The binder covers a largely helical surface of J domain-containing protein required for chloroplast accumulation response 1, from Pentapetalae. This surface runs from a hydrophobic patch near the C-terminus, across a band of charged and polar side chains, to a loop bearing histidine and aspartate. All structures and binding effects described here are computed, and none is measured.

Target sequence: MQECGKDKPTEVSKTLDGHQLSEGNTDSFGSLDEQQDKWAAREQTQQFGSMVQTEMQILDEKIRLWSTGKEADIRLLLSSLHHILWSDSGWSPVPLANIIEIPKVKKAYQRARLCLHPDKLQQRGATHKQKYIAEKAFSVLQDAWAVFISHDVFSR

Starting binder sequence: SREERRRRFMRLYEEELRELRKAAAARGMSGSELAFFEELVEDIFEEFEENDLSEKTARAELRDFRRLLQ

Co-folded model of the target and the binder:
């Protein structure tokens, strides 16, 4: 791996194969002759894929540790979001005690959306790793937000 | 132009508020629930205006907002 020498296919929410910080095996396309052979493409994919998979495994594990057990709890996700973001993300930690009331949760979520928004990240020149973290974090938060709306705003 | 872009999105913002108020009436929203959702629409407009979000992204946020009400 993996997390230790064991390769755990950890799923990113946008991949269906469950790999998140996996592995050492490659998703190479089979390589053949120059033509429709993929030996050049496989070699490039293997080298690039191995480096990207290692970085993705680290990032996926970071996202997994942050989100596991909290997927339906926007307050817990927001109050721990700072653990997975980088220092100049624009996000300031928010204690759980400050987001008990619905308007405070709304405000914190809107702040998070702004910090993680792909347009803002593009404008700031965010790194590949930062864009990946933001994409995954935004997806997790958006799902939890829909739960929050359904259960905390409409159910009352 | 920038003013043209603003006027276009302002029309969308006003349309979304009208649709929200129709949905609120149909769903029987309380005044506080309606205010909560009116602020969400208003915040999307502010993000577009003040944070230089693309029109495509702002329209996607309005669509996501509409899905919350269905």
């Amino acid at each position: 791996m993996q997390e230790c020498g064991k390769d755990k296919p950890t799923e990113v929410s946008k991949t269906l194969d469950g790999h998140q910080l996996s592995e050492g095996n490659t998703d190479s396309f089979g390589s053949l002759d120059e033509q429709q052979d993929k030996w050049a493409a496989r070699e490039q994919t293997q080298q690039f894929g191995s480096m990207v998979q290692t970085e993705m495994q680290i990032l996926d594990e970071k996202i997994r540790l942050w989100s596991t057990g909290k997927e339906a709890d926007i307050r817990l996700l927001l109050s721990s979001l700072h653990h997975i973001l980088w220092s100049d993300s624009g996000w300031s930690p928010v204690p759980l005690a400050n987001i008990i009331e619905i308007p405070k949760v709304k405000k914190a979520y809107q702040r998070a959306r702004l910090c993680l928004h792909p347009d803002k990240l593009q404008q700031r020149g965010a790194t590949h790793k930062q864009k990946y973290i933001a994409e995954k974090a935004f997806s997790v938060l958006q799902d939890a937000w829909a739960v929050f709306i359904s259960h905390d705003v409409f159910s009352r | 132009s920038r003013e043209e872009r603003r006027r276009r999105f302002m029309r969308l913002y006003e349309e979304e508020l009208r649709e929200l108020r129709k949905a609120a009436a149909a769903r029987g929203m309380s005044g506080s629930e309606l205010a909560f959702f009116e602020e969400l629409v208003e915040d999307i407009f502010e993000e577009f205006e003040e944070n230089d979000l693309s029109e495509k992204t702002a329209r996607a946020e309005l669509r996501d907002f509409r899905r919350l009400l269905q």

The binder has 70 residues in three helices, and every residue numbered above 100 belongs to the target. Each round is compared with the reference, the best design up to that point, which changes only where stated.

In round 1, predicted affinity following p.Phe36His turns out lower. Phe36, in binder helix 2, rests against target Ile102, Lys106, Trp145, Ile149 and Val153, whereas the variant cannot be placed reliably. The smaller, more polar imidazole probably suits this mostly hydrophobic pocket poorly.

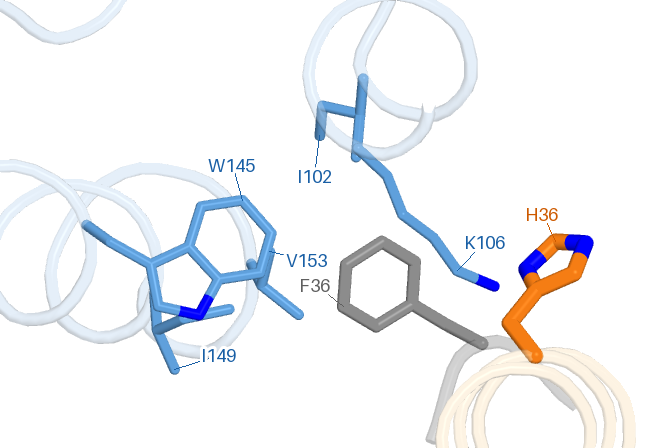
p.Phe36His overlaid on the reference pose, with the old side chain gray, the new one orange, and target Ile102, Lys106, Trp145, Ile149 and Val153 blue. Here and below, any dashes link polar atoms that lie close in one sampled model; the description keeps to bonds found in a majority of the models.

In round 2, the model suggests that p.Arg27Met with p.Glu61Asp greatly enhances binding. Met27, in helix 1, lies against target Phe154 as arginine did, but without a charge. Asp61, in helix 3, keeps the salt bridge to Arg113 while giving up the hydrogen bond to His117. These contacts do not explain so large a gain, and neither replacement can be credited alone. Both enter the reference.

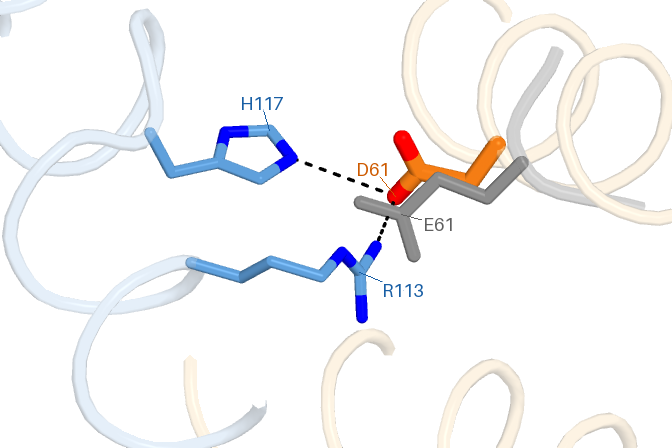
p.Glu61Asp beside target Arg113 and His117.

In round 3, p.Phe36Met is predicted to be far worse than the reference. No dependable binding mode remains. Methionine is hydrophobic but flexible, so the pocket around Trp145 and Ile149 seems to need the broad, rigid phenyl ring as well as nonpolar character.

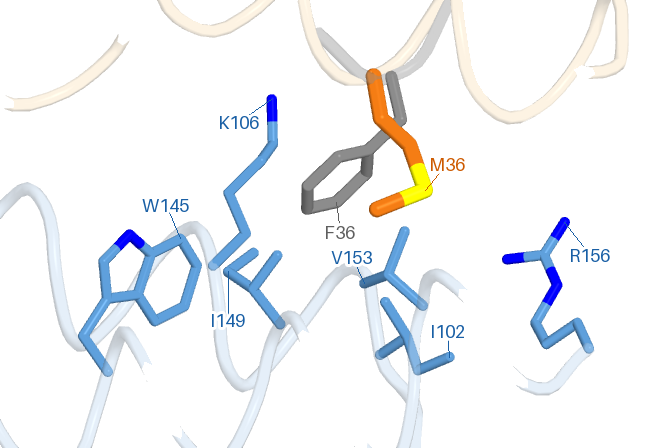
p.Phe36Met overlaid on the reference pose, among target Ile102, Lys106, Trp145, Ile149 and Val153.

For the p.Thr57Asn variant of round 4, computed affinity declines sharply. Thr57, in helix 3, touches target His117 and hydrogen-bonds to Asp119, while the variant's position is uncertain. Asparagine can also donate hydrogen bonds, but probably cannot match threonine's compact pairing of hydroxyl and methyl groups.

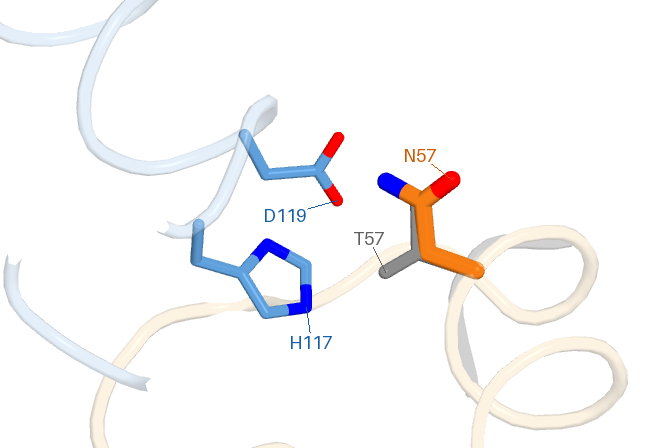
p.Thr57Asn overlaid on the reference pose, beside target His117 and Asp119.

In round 5, p.Asp52Tyr makes the modelled binder hold the target much less tightly. Asp52, in the loop between helices 2 and 3, only grazes target Gln123, yet the variant has no trustworthy placement. So faint a contact does not account for the loss, and the bulky ring may instead disturb the loop.

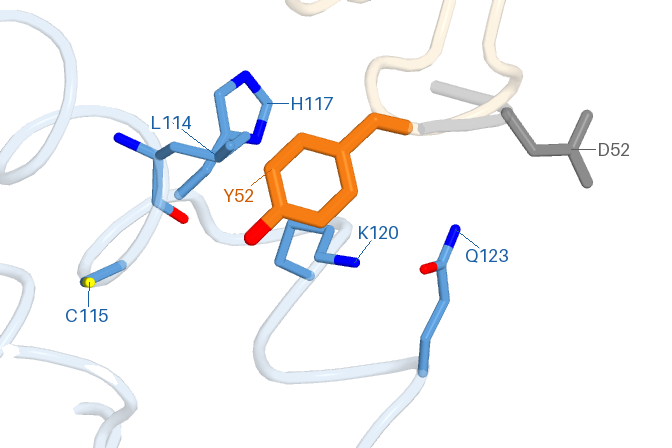
p.Asp52Tyr overlaid on the reference pose, near target His117, Lys120 and Gln123.

After p.Glu33Val and p.Ser54Lys in round 6, expected affinity is much lower. Glu33, in helix 2, lies against target Phe154, and loop residue Ser54 hydrogen-bonds to Asp119, partly through its backbone. Neither new residue keeps a stable contact, despite the complementary charges of lysine and Asp119. The binder shifts, bringing Leu40 against Gln110 but parting Met27 from Phe154, Phe37 from Val153 and Leu53 from His117. Either replacement could be responsible.

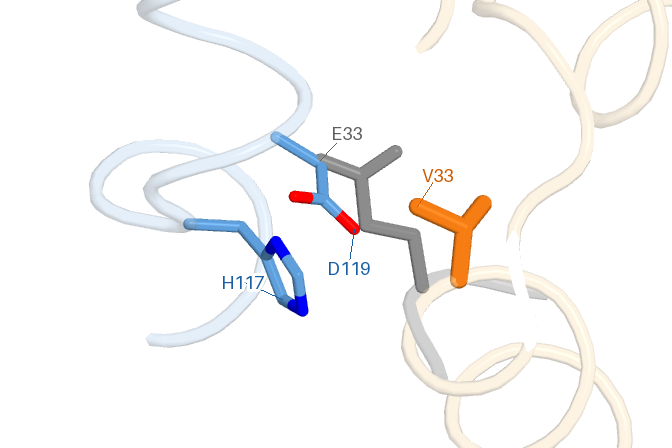
p.Glu33Val, with the old binder overlaid on the new pose and target His117 and Asp119 drawn.

In round 7, predicted affinity following p.Leu40Gln and p.Asp61Ala turns out far lower. Leu40, in helix 2, sits against target Lys106 and Trp145, and Asp61 pairs with Arg113. Making a hydrophobic contact polar and removing a salt bridge could each explain why no reliable complex emerges.

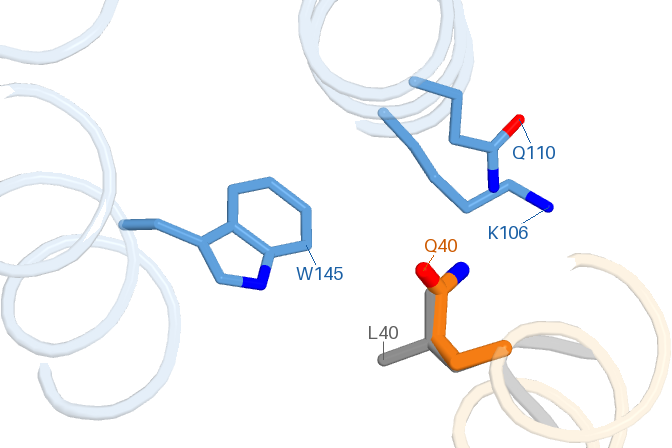
p.Leu40Gln overlaid on the reference pose, near target Lys106, Gln110 and Trp145.

In round 8, the model indicates that p.Asp64Glu likely enhances binding. This helix 3 residue keeps its hydrogen bond to target Gln142, now also rests against that side chain, and gains a hydrogen bond to Tyr109. The extra methylene plausibly supplies the necessary reach. Elsewhere, binder Glu47 meets Leu114 and Leu53 leaves His117. The replacement joins the reference.

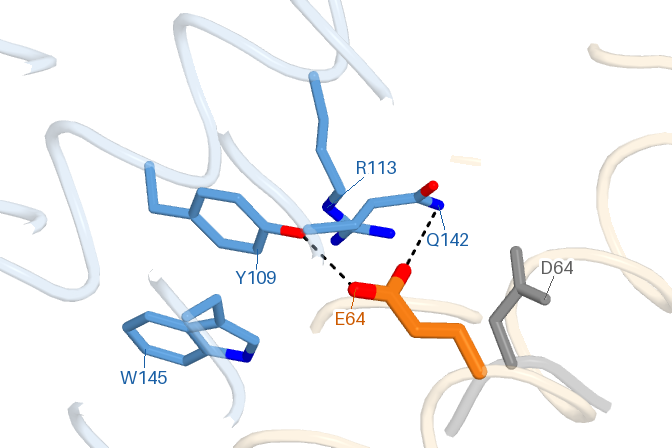
p.Asp64Glu among target Tyr109, Arg113, Gln142 and Trp145.

In round 9, p.Glu33Asp is computed to be far worse than the reference. The binder adopts a different orientation, in which residue 33 leaves target Phe154, touches and hydrogen-bonds to His117, and lies near the like charge of Asp119. Since the binder's charge is unchanged, the shorter side chain is the likely cause.

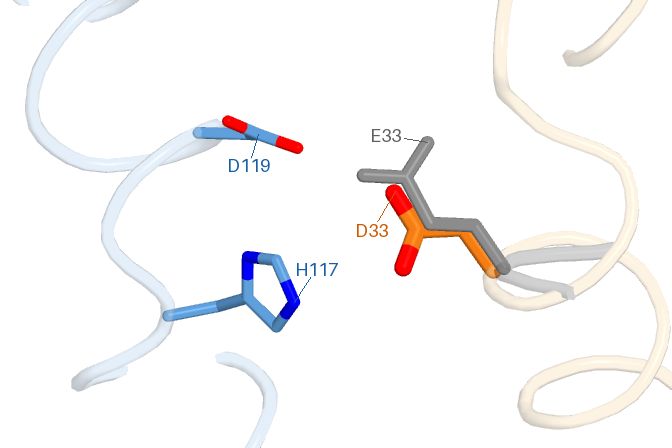
p.Glu33Asp, with the old binder overlaid on the new pose and target His117 and Asp119 drawn.

For the round 10 variant, p.Met29Trp with p.Asn51Val, predicted affinity falls steeply. Met29, in the loop after helix 1, contacts target Phe154, while Asn51, at the end of helix 2, brushes Leu114, Lys120 and Gln123. The variant cannot be positioned with confidence. Tryptophan's bulk or valine's weak helix preference may be at fault, but the two are not separated.

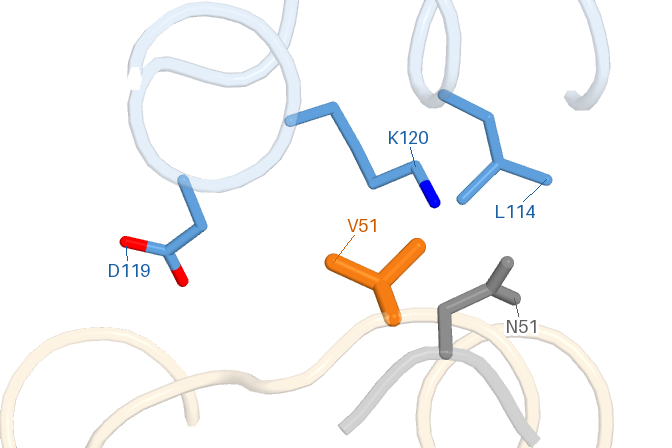
p.Asn51Val overlaid on the reference pose, near target Leu114, Asp119 and Lys120.

In round 11, p.Glu47Ser is expected to make the binder stick much less tightly. Glu47, in helix 2, forms a salt bridge with target Arg113 and leans on Leu114. Serine has neither the charge nor the length for these roles, which may be why the complex becomes ill-defined.

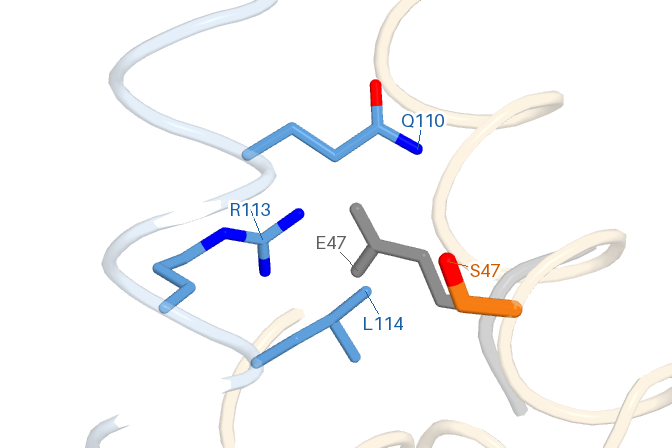
p.Glu47Ser overlaid on the reference pose, near target Gln110, Arg113 and Leu114.

After p.Asp61Ala alone in round 12, modelled affinity is much lower. In the current reference, Asp61 hydrogen-bonds to target His117, which alanine's methyl group cannot do, and the variant finds no convincing position. This replacement may therefore have been enough to cause the loss in round 7.

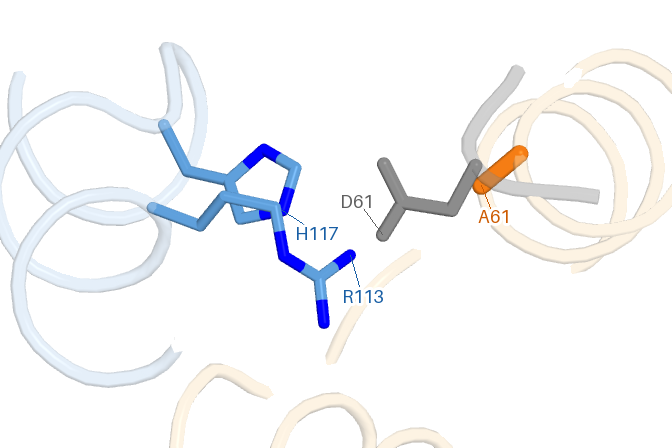
p.Asp61Ala overlaid on the reference pose, beside target Arg113 and His117.

In round 13, computed affinity following p.Met27Asp and p.Asp61Gly turns out far lower. A charge replaces the nonpolar side chain beside target Phe154, and glycine removes the group bonded to His117 while possibly loosening helix 3. The binding mode is unresolved, as is the share of each replacement.

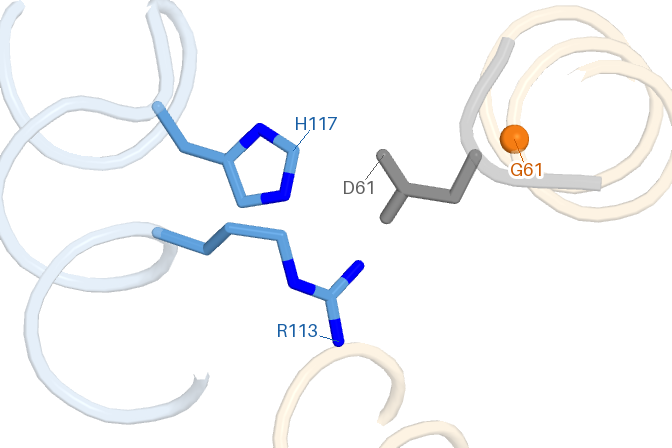
p.Asp61Gly overlaid on the reference pose, beside target Arg113 and His117.

In round 14, the model suggests that p.Met27Glu greatly diminishes binding. Methionine rests on target Phe154, whereas glutamate makes no lasting contact. Arginine also touches this ring in the starting design, so the difficulty seems to be a carboxylate beside the aromatic surface, more than charge in general.

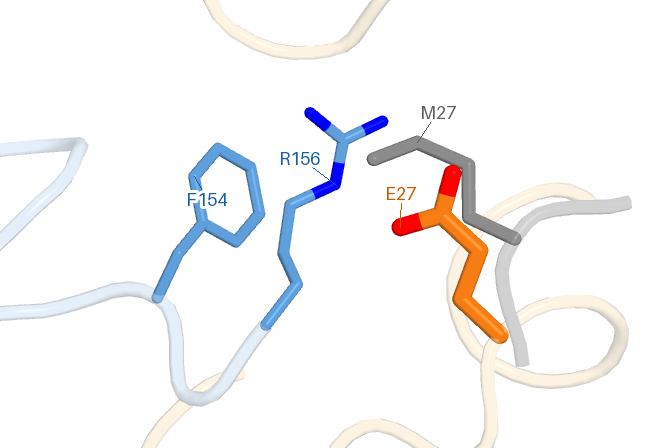
p.Met27Glu near target Phe154 and Arg156.

In round 15, p.Leu68Tyr is predicted to be far worse than the reference. Leu68, near the end of helix 3, fits against target Trp145, Ala146 and Ile149. Tyrosine still touches Trp145 and Ala146 and hydrogen-bonds to Trp145, but loses Ile149, while Glu47 parts from Leu114. The new bond apparently cannot make up for a poorer hydrophobic fit.

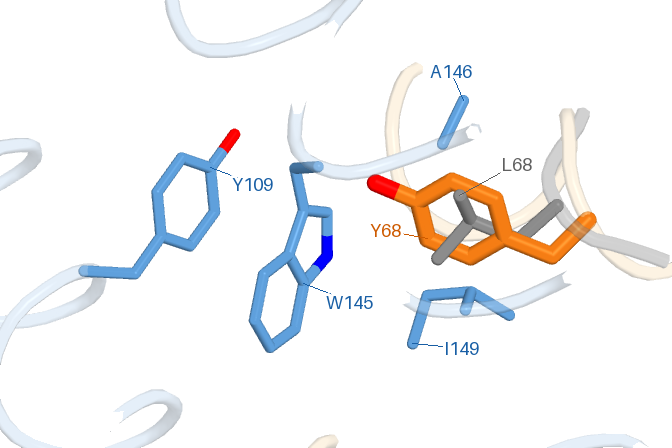
p.Leu68Tyr among target Tyr109, Trp145, Ala146 and Ile149.

For the round 16 variant, p.Glu47Lys with p.Leu53Trp, expected affinity drops sharply. Lysine puts a positive charge where Glu47 pairs with target Arg113, and tryptophan enlarges a loop residue that lies against Lys120. No reliable placement results. Repulsion is a plausible cause, although crowding may contribute.

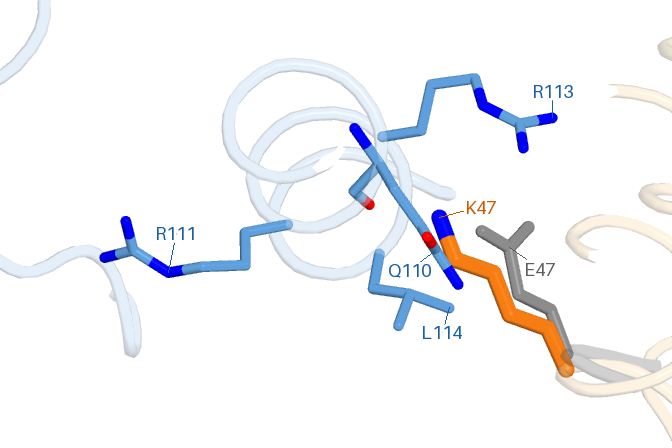
p.Glu47Lys overlaid on the reference pose, near target Gln110, Arg111, Arg113 and Leu114.

In round 17, p.Met29Gln with p.Leu40Val makes the modelled binder hold on much less tightly. Glutamine adds polarity where Met29 meets target Phe154, and valine shortens the side chain that reaches Lys106 and Trp145. Either could weaken the hydrophobic contact, but the variant's position is too uncertain to tell.

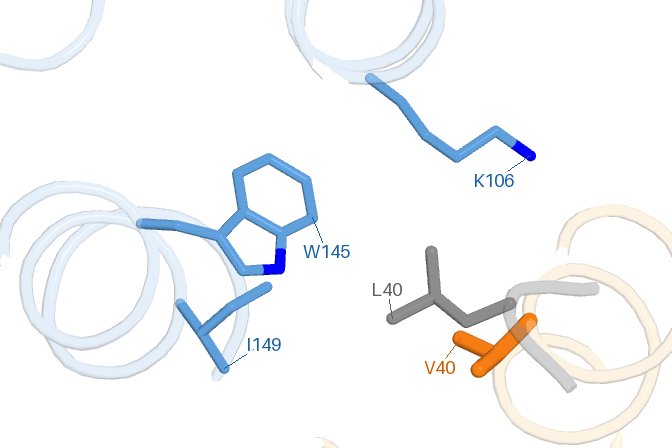
p.Leu40Val overlaid on the reference pose, near target Lys106, Trp145 and Ile149.

After p.Glu33Ile in round 18, predicted affinity is much lower. Unlike glutamate, isoleucine keeps no consistent contact with the target. The binder moves, drawing Met27 and Met29 off Phe154 and Phe37 off Val153. Together with the valine and aspartate variants, this suggests that position 33 needs a long, flexible side chain, and that hydrophobicity is not enough.

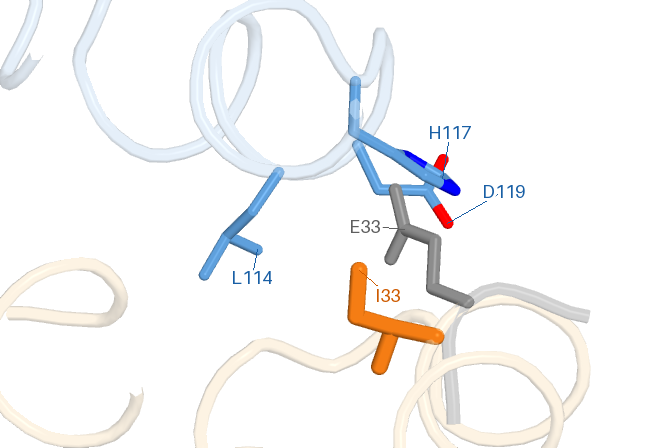
p.Glu33Ile, with the old binder overlaid on the new pose and target Leu114, His117 and Asp119 drawn.

In round 19, computed affinity following p.Glu33Arg turns out higher. Arginine preserves the contact with target Phe154 and adds a hydrogen bond to its backbone, while binder Glu64 gains a salt bridge with Arg113. A long stem ending in a hydrogen-bond donor appears well suited to this site, and the replacement is kept.

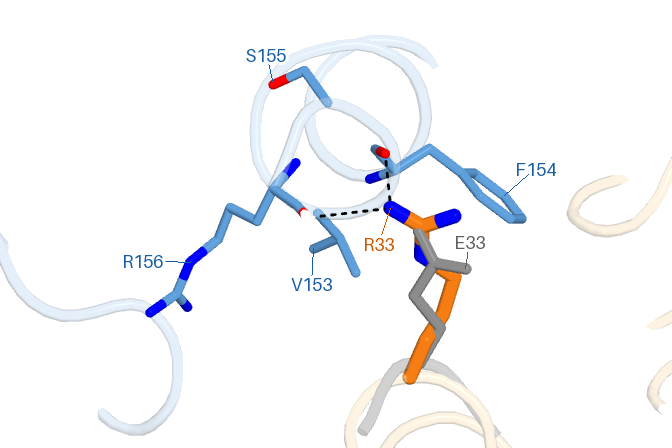
p.Glu33Arg beside target Val153, Phe154, Ser155 and Arg156.

The best design overall carries p.Arg27Met, p.Glu33Arg, p.Glu61Asp and p.Asp64Glu. It is predicted to bind far better than the starting design, and its interface is modelled with confidence.

Final binder sequence: SREERRRRFMRLYEEELRELRKAAAAMGMSGSRLAFFEELVEDIFEEFEENDLSEKTARADLREFRRLLQ

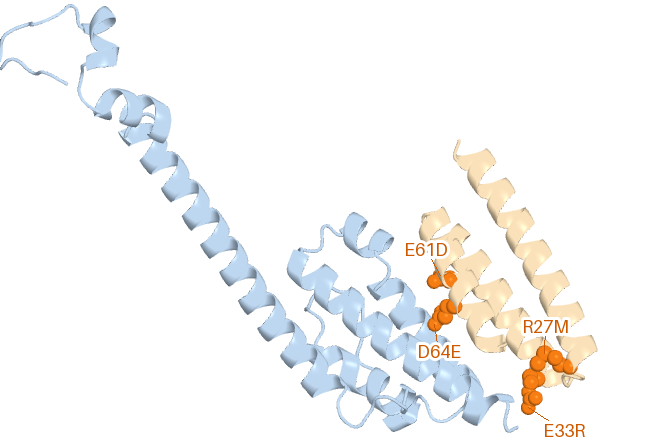
The whole final complex, with the target pale blue, the binder pale orange and the side chains that differ from the start as orange spheres.

Against the target's hydrophobic patch, the predictions favor phenylalanine at binder position 36 and leucine at 68, supported by Phe37 and Leu40. Target Phe154 is best met by a long side chain at 33, preferably arginine. Methionine is preferred to an acid at 27, although Met27 is not among the final interface contacts.

Across the polar band, the predictions favor carboxylates: Glu47, Asp61 and Glu64 surround target Arg113, with Asp61 also reaching His117 and Glu64 reaching Tyr109. Glu39 and Asp43, never varied, pair with Lys106, as Arg67 does with Asp143. At the target loop, the small hydroxyl residues Ser54 and Thr57 hydrogen-bond to Asp119.

The predictions disfavor histidine or methionine at 36, short or β-branched residues at 33, loss of the acid at 47 or 61, asparagine at 57, and tyrosine at 52 or 68. Positions 29, 40, 51, 53 and 54 change only in paired replacements, so the case for leaving them as they are is less direct.